A nanobody against a Bacillota zinc-finger protein

The target was a transcription factor zinc-finger domain-containing protein from Bacillota.

Target sequence: MEFEKGSTRIYRCPICQVDTPHSIRGQRGETYAVLCTNCEGGALVNEDDLRLYQLRWEEELREILDSLERETTEGGYEDI

Starting nanobody, numbered sequentially along the chain: QVQLQESGGGLVQPGGSLRLSCAASGSIFFPIAMGWYRQTPGNQRELVATIVGGSKKLYADSLKGRFTISRENAENTVYLQMNSLKPEDTAIYYCKYLRYLGIGRRQEYWGQGTQVTVSS

Computed backbone of the complex, before any changes:
Amino acid sequence: MEFEKGSTRIYRCPICQVDTPHSIRGQRGETYAVLCTNCEGGALVNEDDLRLYQLRWEEELREILDSLERETTEGGYEDI
Amino acid sequence: QVQLQESGGGLVQPGGSLRLSCAASGSIFFPIAMGWYRQTPGNQRELVATIVGGSKKLYADSLKGRFTISRENAENTVYLQMNSLKPEDTAIYYCKYLRYLGIGRRQEYWGQGTQVTVSS
């Protein structure tokens, strides 16, 4: 089971109209049952769609981390 | 909308400690980053510490491990423990909250700031 039951993954919630962490509730074939952790709305998600979403999320998170890591080393300290 | 309430600032002697807190309320959704910046007059705000993805902690290199950031996810509250304070740490400390809504959809929120003064 690529997405373990009880773990969370970022996915689009159509009720909240934003991406939220979704709890993985179970799997049947290539279909996962997930719940939005914000509104508890349920969805059935194809394994390939869920995997693609995780790749896009990981790229976004890396970009945010890289930006913040640059701030930890960028100037200002010599001027304080 | 997100509102940030900072507390814990004040006057402290060199070598002392303070604990800042910042509570977020409103439409929280997913706080991909919460952290602290500080600013002295005439200068830009500089990063002090931040938590990313709920667990990855980043600190400004120059703080030499004197500060510790932590987060209470259930209450959307972030803390900054500041130890071994020096006069150079005197600044207004601002809480920053980065809300993640989707790919390319991020929103920044800032608190009003809390003054920290380190002086004998």
């Amino acid at each position: 089971m690529e997405f373990e039951k009880g773990s969370t993954r970022i996915y689009r919630c159509p009720i909240c109209q934003v991406d939220t962490p979704h709890s993985i509730r179970g799997q049947r074939g290539e279909t996962y049952a997930v719940l939005c952790t914000n509104c508890e709305g349920g969805a059935l998600v194809n394994e390939d769609d869920l995997r693609l979403y995780q790749l896009r999320w990981e790229e976004e998170l890396r970009e945010i981390l890289d930006s913040l890591e640059r701030e930890t080393t960028e100037g200002g300290y010599e001027d304080i | 909308q997100v509102q940030l309430q900072e507390s814990g600032g004040g006057l402290v002697q060199p070598g002392g400690s303070l604990r800042l807190s910042c509570a977020a309320s409103g439409s929280i959704f997913f706080p991909i980053a919460m952290g602290w910046y500080r600013q002295t007059p005439g200068n830009q705000r500089e990063l002090v510490a931040t938590i990313v993805g709920g667990s990855k902690k980043l600190y400004a290199d120059s703080l030499k491990g004197r500060f510790t950031i932590s987060r209470e996810n259930a209450e959307n509250t972030v803390y900054l423990q500041m130890n071994s304070l020096k006069p150079e740490d005197t600044a207004i400390y601002y809480c920053k909250y980065l809300r993640y809504l989707g790919i390319g959809r991020r929103q920044e929120y800032w608190g009003q700031g809390t003054q920290v003064t380190v002086s004998s």

Nothing was measured in the laboratory; all structures and effects on binding are a model's predictions.

The first design made the swap Ile32→Asn in the nanobody's CDR1 and ranked lower than the starting sequence, which remained the incumbent. Isoleucine had rested against Trp57, Leu61 and Ile64 on a target helix, whereas asparagine found no lasting partner. Binder Phe30 also ceded its contacts with target Ile10 and Trp57 to its neighbor Pro31. A polar amide was probably a poor match for this hydrophobic patch.

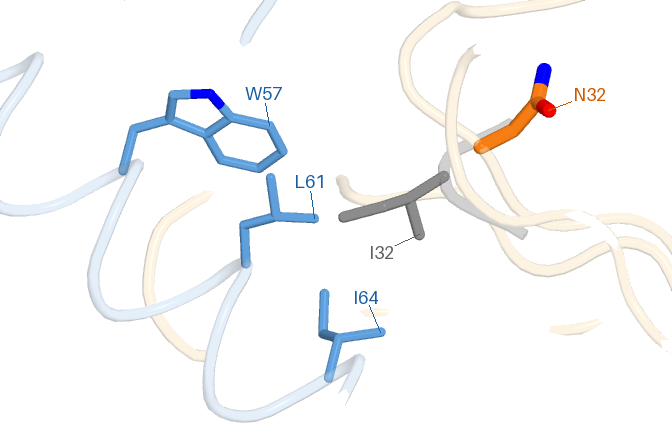
Ile32→Asn, with the old side chain in gray, the new one in orange and target residues Trp57, Leu61 and Ile64 in blue. The close-ups each come from a single predicted structure, whose polar contacts are dashed; the text follows the consensus of the predictions, so the two can differ.

Arg106→Gly, in CDR3, was predicted to be deleterious. Arginine had formed a salt bridge with target Glu60 and lain against Ile64, a dual role suited to its charged tip and aliphatic stem. Glycine supplied neither contact.

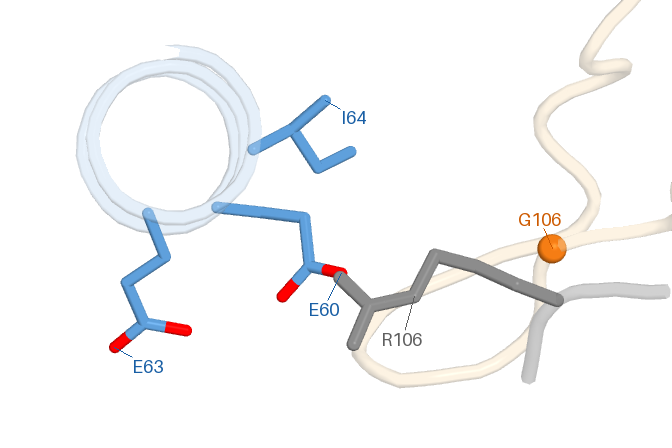
Arg106→Gly beside target Glu60, Glu63 and Ile64.

With Ile32→Trp, predicted binding was weaker. Although hydrophobic, tryptophan kept none of isoleucine's contacts, and a new one between binder Ile103 and target Tyr53 did not compensate. Taken with the asparagine result, this suggested that the site selected for size and shape as well as nonpolar character.

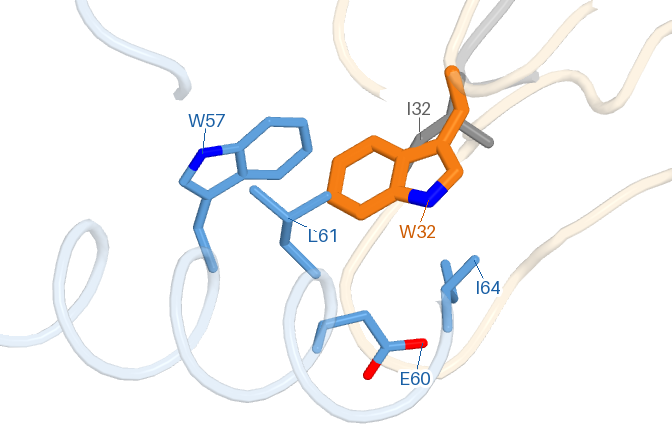
Ile32→Trp beside target Trp57, Glu60, Leu61 and Ile64.

The calculation disfavored Leu58→Asn in CDR2. Leucine had packed against the target's helical Leu68 and Glu69, while asparagine only grazed Thr72. Binder Tyr100 gained a hydrogen bond to target Asp19, but the backbone hydrogen bond between binder Asp61 and target Thr72 disappeared. Nonpolar packing by leucine may have helped seat this end of the helix.

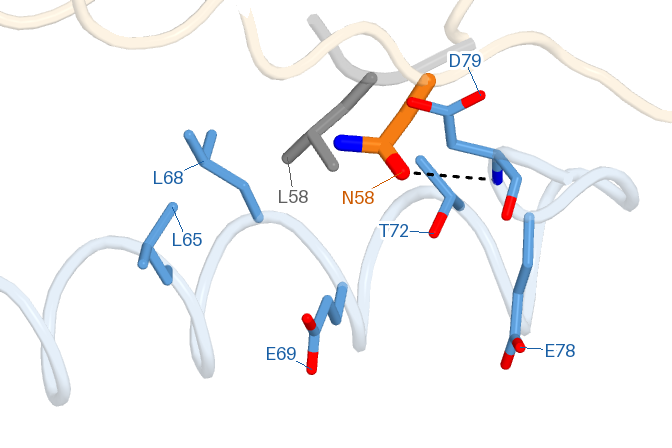
Leu58→Asn with nearby target residues, including Leu68, Glu69 and Thr72.

Arg99→Gln, in CDR3, ranked higher and became the incumbent. Neither residue made persistent contact with the target, so the benefit was presumably indirect. Elsewhere, binder Phe29 gained packing with target Thr20, binder Asp61 met target Thr73, and binder Arg106 formed a salt bridge with target Glu63, while framework Leu47 lost contact with target Thr72.

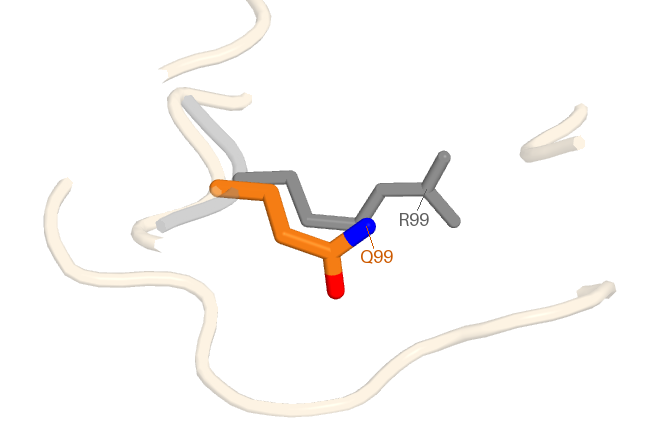
Arg99→Gln, with no target residue near enough to be drawn.

Phe30→Trp, in CDR1, ranked lower than this new incumbent. Both rings contacted target Ile10, Pro21 and Trp57, so the extra bulk brought no new partner. It may instead have disturbed other contacts: binder Phe29 parted from target Cys16, and binder Arg105 lost its hydrogen bond to the backbone of target Gln17.

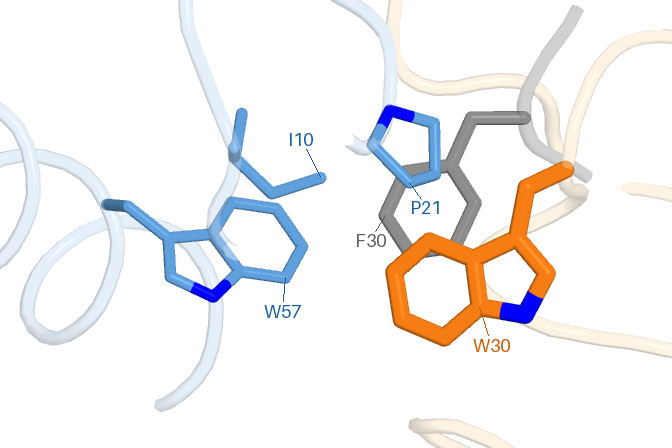
Phe30→Trp beside target Ile10, Pro21 and Trp57.

Tyr59→Trp + Gly104→Ala + Arg105→Pro, spanning CDR2 and CDR3, was predicted to be strongly deleterious. In the incumbent, Tyr59 had brushed target Thr72, the Gly104 backbone had hydrogen-bonded to target Glu60, and Arg105 had bonded to the target's Gln17 backbone despite lying near the like charge of Arg12. The variant could not be placed reliably on the target. Alanine and proline both restrict the backbone and might have distorted CDR3, but no swap was tested alone.

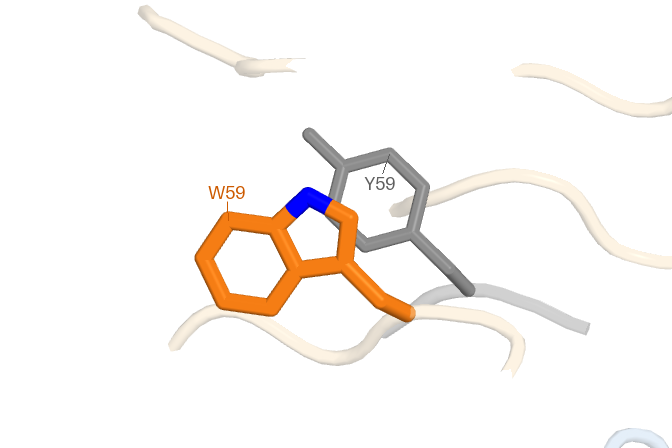
Tyr59→Trp, with no target residue within drawing range.

Leu58→His weakened predicted binding. Histidine lay against target Thr72 instead of Leu68 and Glu69, and the nanobody shifted. Some contacts formed elsewhere, but binder Phe30 lost target Pro21, and binder Ile32 lost target Trp57 and Leu61. Like asparagine, the more polar histidine seemed unable to replace leucine's fit against the helix.

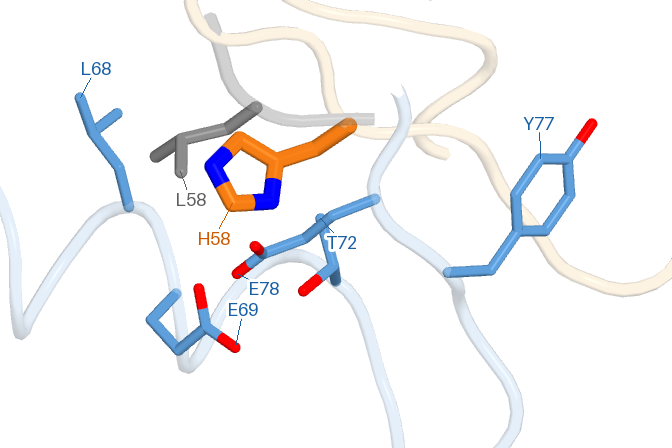
Leu58→His with nearby target residues, including Leu68, Glu69 and Thr72.

The CDR3 swap Leu101→Asn was disfavored by the calculation. Both residues packed against Val18 on a target strand and formed a backbone-to-backbone hydrogen bond with Asp19. Farther away, binder Lys56 lost target Leu65, and binder Asp61 lost target Thr73. The local contacts did not explain the result, though an amide is generally a poorer neighbor for valine than leucine is.

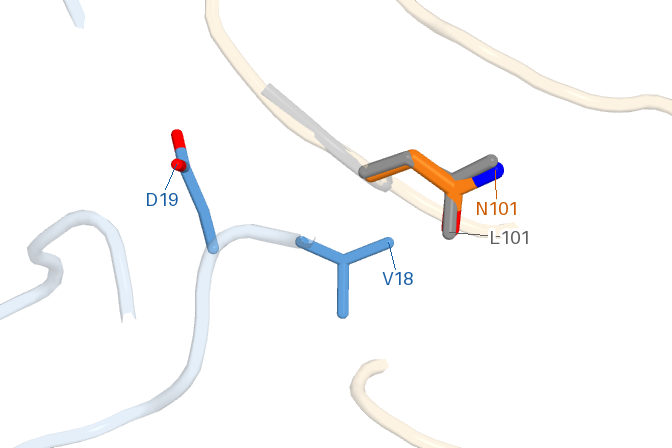
Leu101→Asn beside target Val18 and Asp19.

The design carrying Ile32→Thr + Tyr59→Gly + Ile103→Leu, with a swap in each CDR, ranked far lower. Ile32 had covered the target's hydrophobic helical patch, Tyr59 had lightly touched target Thr72, and Ile103 had leaned on target Arg56. No dependable arrangement emerged for the variant. The earlier designs made position 32 a plausible contributor, but the effects could not be separated.

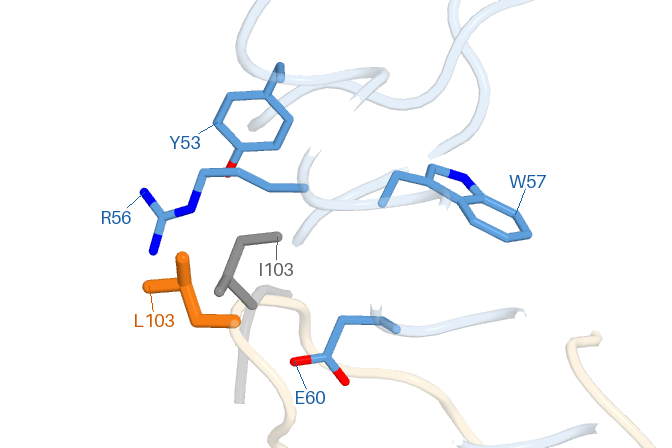
Ile103→Leu, with the variant overlaid on the incumbent's pose, beside target Tyr53, Arg56, Trp57 and Glu60.

With Tyr100→Asp in CDR3, predicted binding was much weaker. Tyrosine had packed against target Asp19 and Glu60. Aspartate made hydrogen bonds to the target's Trp57 and Asp19 backbone, but brought a negative charge close to both acidic side chains. The nanobody moved, binder Leu101 lost its hold on target Val18 and Asp19, and binder Phe30 left target Trp57. Repulsion and the loss of the ring probably outweighed the new bonds.

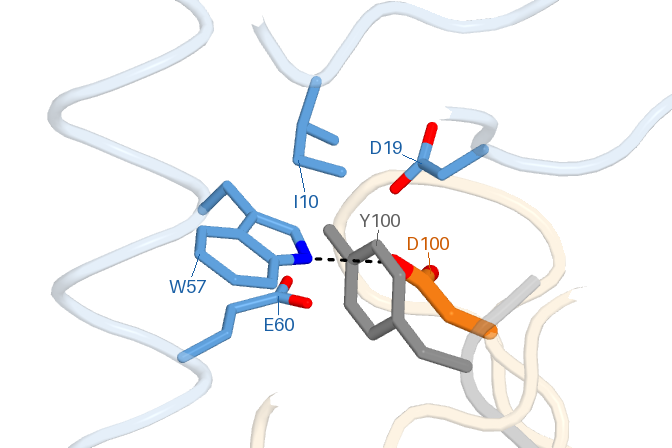
Tyr100→Asp among target Ile10, Asp19, Trp57 and Glu60.

The calculation strongly disfavored Tyr59→Asp + Tyr100→Pro + Gly102→Ser. Binder positions 59 and 102 made only glancing contacts before and after. Proline touched target Trp57 in place of tyrosine's partners Asp19 and Glu60, and binder Arg105 lost both its bond to target Gln17 and its proximity to Arg12. Removing the aromatic ring may again have mattered, although the other swaps could have contributed.

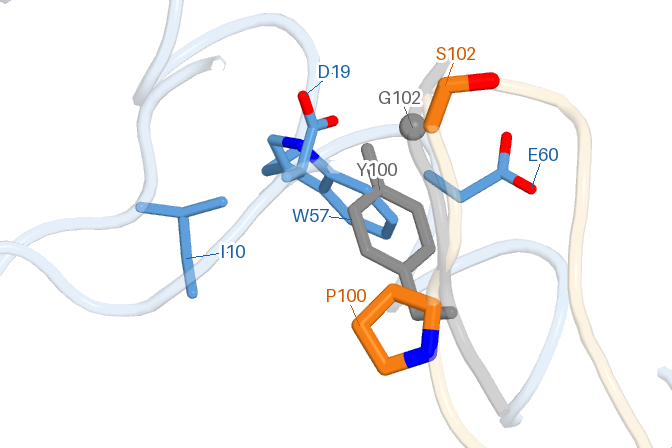
Tyr100→Pro + Gly102→Ser among target Ile10, Asp19, Trp57 and Glu60.

Tyr100→Trp was predicted to be beneficial and joined Gln99 in the incumbent. Tryptophan retained the packing against target Asp19 and Glu60, extended it to Ile10 and Trp57, and hydrogen-bonded to Asp19. A broad, uncharged ring with a hydrogen-bond donor appeared to suit this mixed acidic and hydrophobic site, even though binder Ile32 lost target Leu61 and Ile64, and binder Phe29 lost target Cys16.

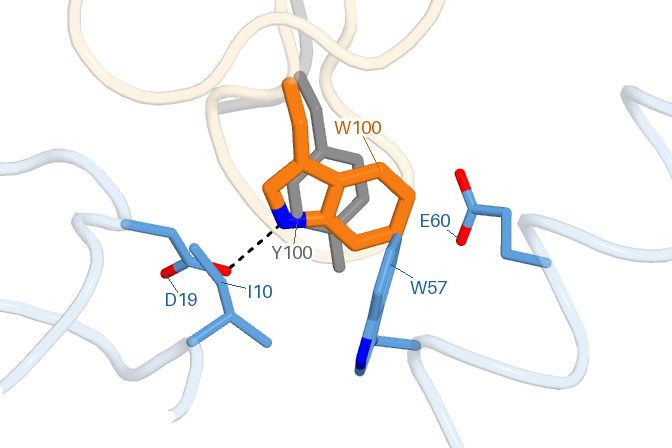
Tyr100→Trp among target Ile10, Asp19, Trp57 and Glu60.

Leu101→Ile ranked lower. The packing with target Val18 and the backbone bond to Asp19 survived, and binder Ile32 regained target Ile64, but binder Arg105 lost its bond to target Gln17. Since asparagine had also kept the local contacts and fared worse, leucine's particular shape may have mattered to the surrounding loop.

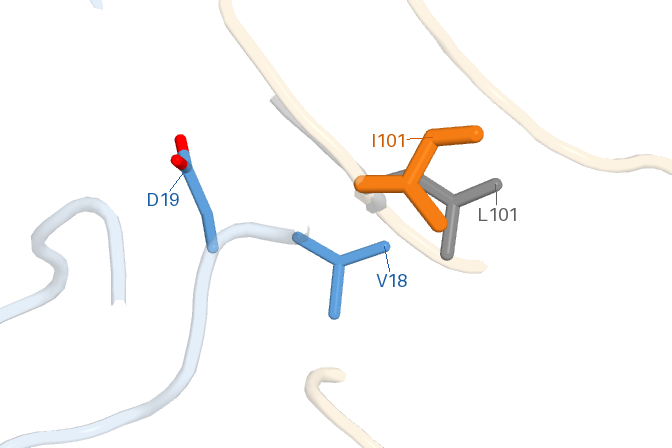
Leu101→Ile beside target Val18 and Asp19.

For Lys96→Tyr + Leu98→Val + Arg106→His, all in CDR3, predicted binding was weaker. Position 96 remained marginal to the interface, and the shorter Val98 no longer reached target Ile64. His106 still touched Ile64 but lacked the salt bridge to target Glu60. That loss echoed Arg106→Gly and pointed to a role for the positive charge, though this design did not isolate it.

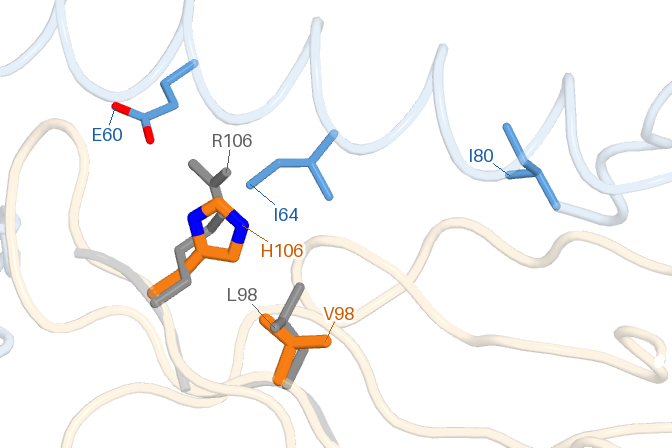
Leu98→Val + Arg106→His beside target Glu60, Ile64 and Ile80.

Phe29→Ile + Phe30→Leu + Gly53→Ile was favored by the calculation and carried forward. In CDR1, Ile29 kept target Thr20 and Asn38 but gave up Val18, while Leu30 kept target Ile10 and Trp57 but gave up Pro21. In CDR2, Ile53 reached target Trp57 and Leu61, where glycine had made no stable contact. Binder Ile32 recovered target Leu61, and binder Lys56 gained packing with target Leu65 and a salt bridge to Glu69, although binder Trp100 lost target Ile10. Fuller coverage of the hydrophobic helical face was a plausible explanation, but the credit belonged to the swaps as a group.

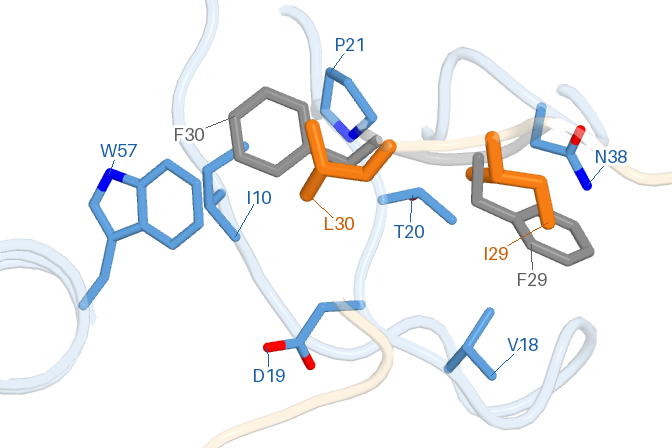
Phe29→Ile + Phe30→Leu with nearby target residues, including Ile10, Val18, Thr20, Pro21, Asn38 and Trp57.

This design was the best overall. It combined Phe29→Ile + Phe30→Leu + Gly53→Ile + Arg99→Gln + Tyr100→Trp, ranked far higher than the starting nanobody, and had a confidently predicted interface.

Its sequence: QVQLQESGGGLVQPGGSLRLSCAASGSIILPIAMGWYRQTPGNQRELVATIVIGSKKLYADSLKGRFTISRENAENTVYLQMNSLKPEDTAIYYCKYLQWLGIGRRQEYWGQGTQVTVSS

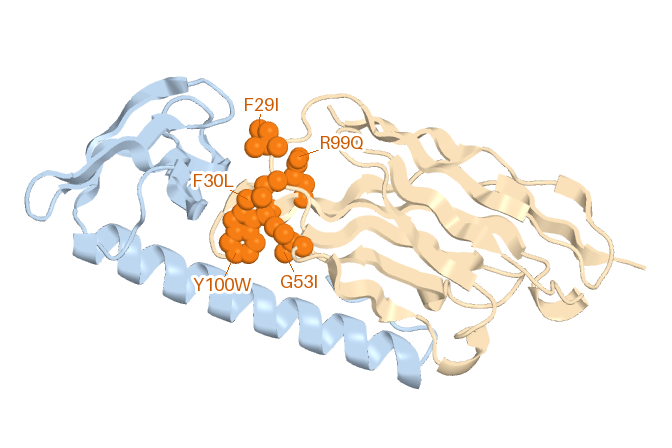
The whole final complex, with the target in pale blue, the nanobody in pale orange and side chains that differ from the start as orange spheres.

Against this target, the predictions favored aliphatic side chains of moderate size along the hydrophobic helical face: binder Ile32 and Ile53 against target Trp57 and Leu61, and binder Leu58 against target Leu68. Positive residues complemented the flanking acids, with binder Arg106 paired to target Glu60 and binder Lys56 to target Glu69. Hydrogen bonds from binder Tyr37, Asp61 and Gly104 to target Glu71, Thr72 and Glu60, respectively, were present at both start and finish, though never tested individually.

Toward the target's strands, the predictions favored a large aromatic hydrogen-bond donor at binder position 100, spanning target Asp19 and Trp57, with leucine at 101 against target Val18 and glutamine over arginine at the noncontacting position 99. Smaller hydrophobic residues at binder positions 29 and 30 were favored in company with Ile53. The predictions disfavored polar replacements at 32 and 58, tryptophan at 30 or 32, asparagine or even isoleucine at 101, loss of arginine at 106 and, especially, a negative charge at 100 or the combined swaps that altered Tyr59 together with CDR3.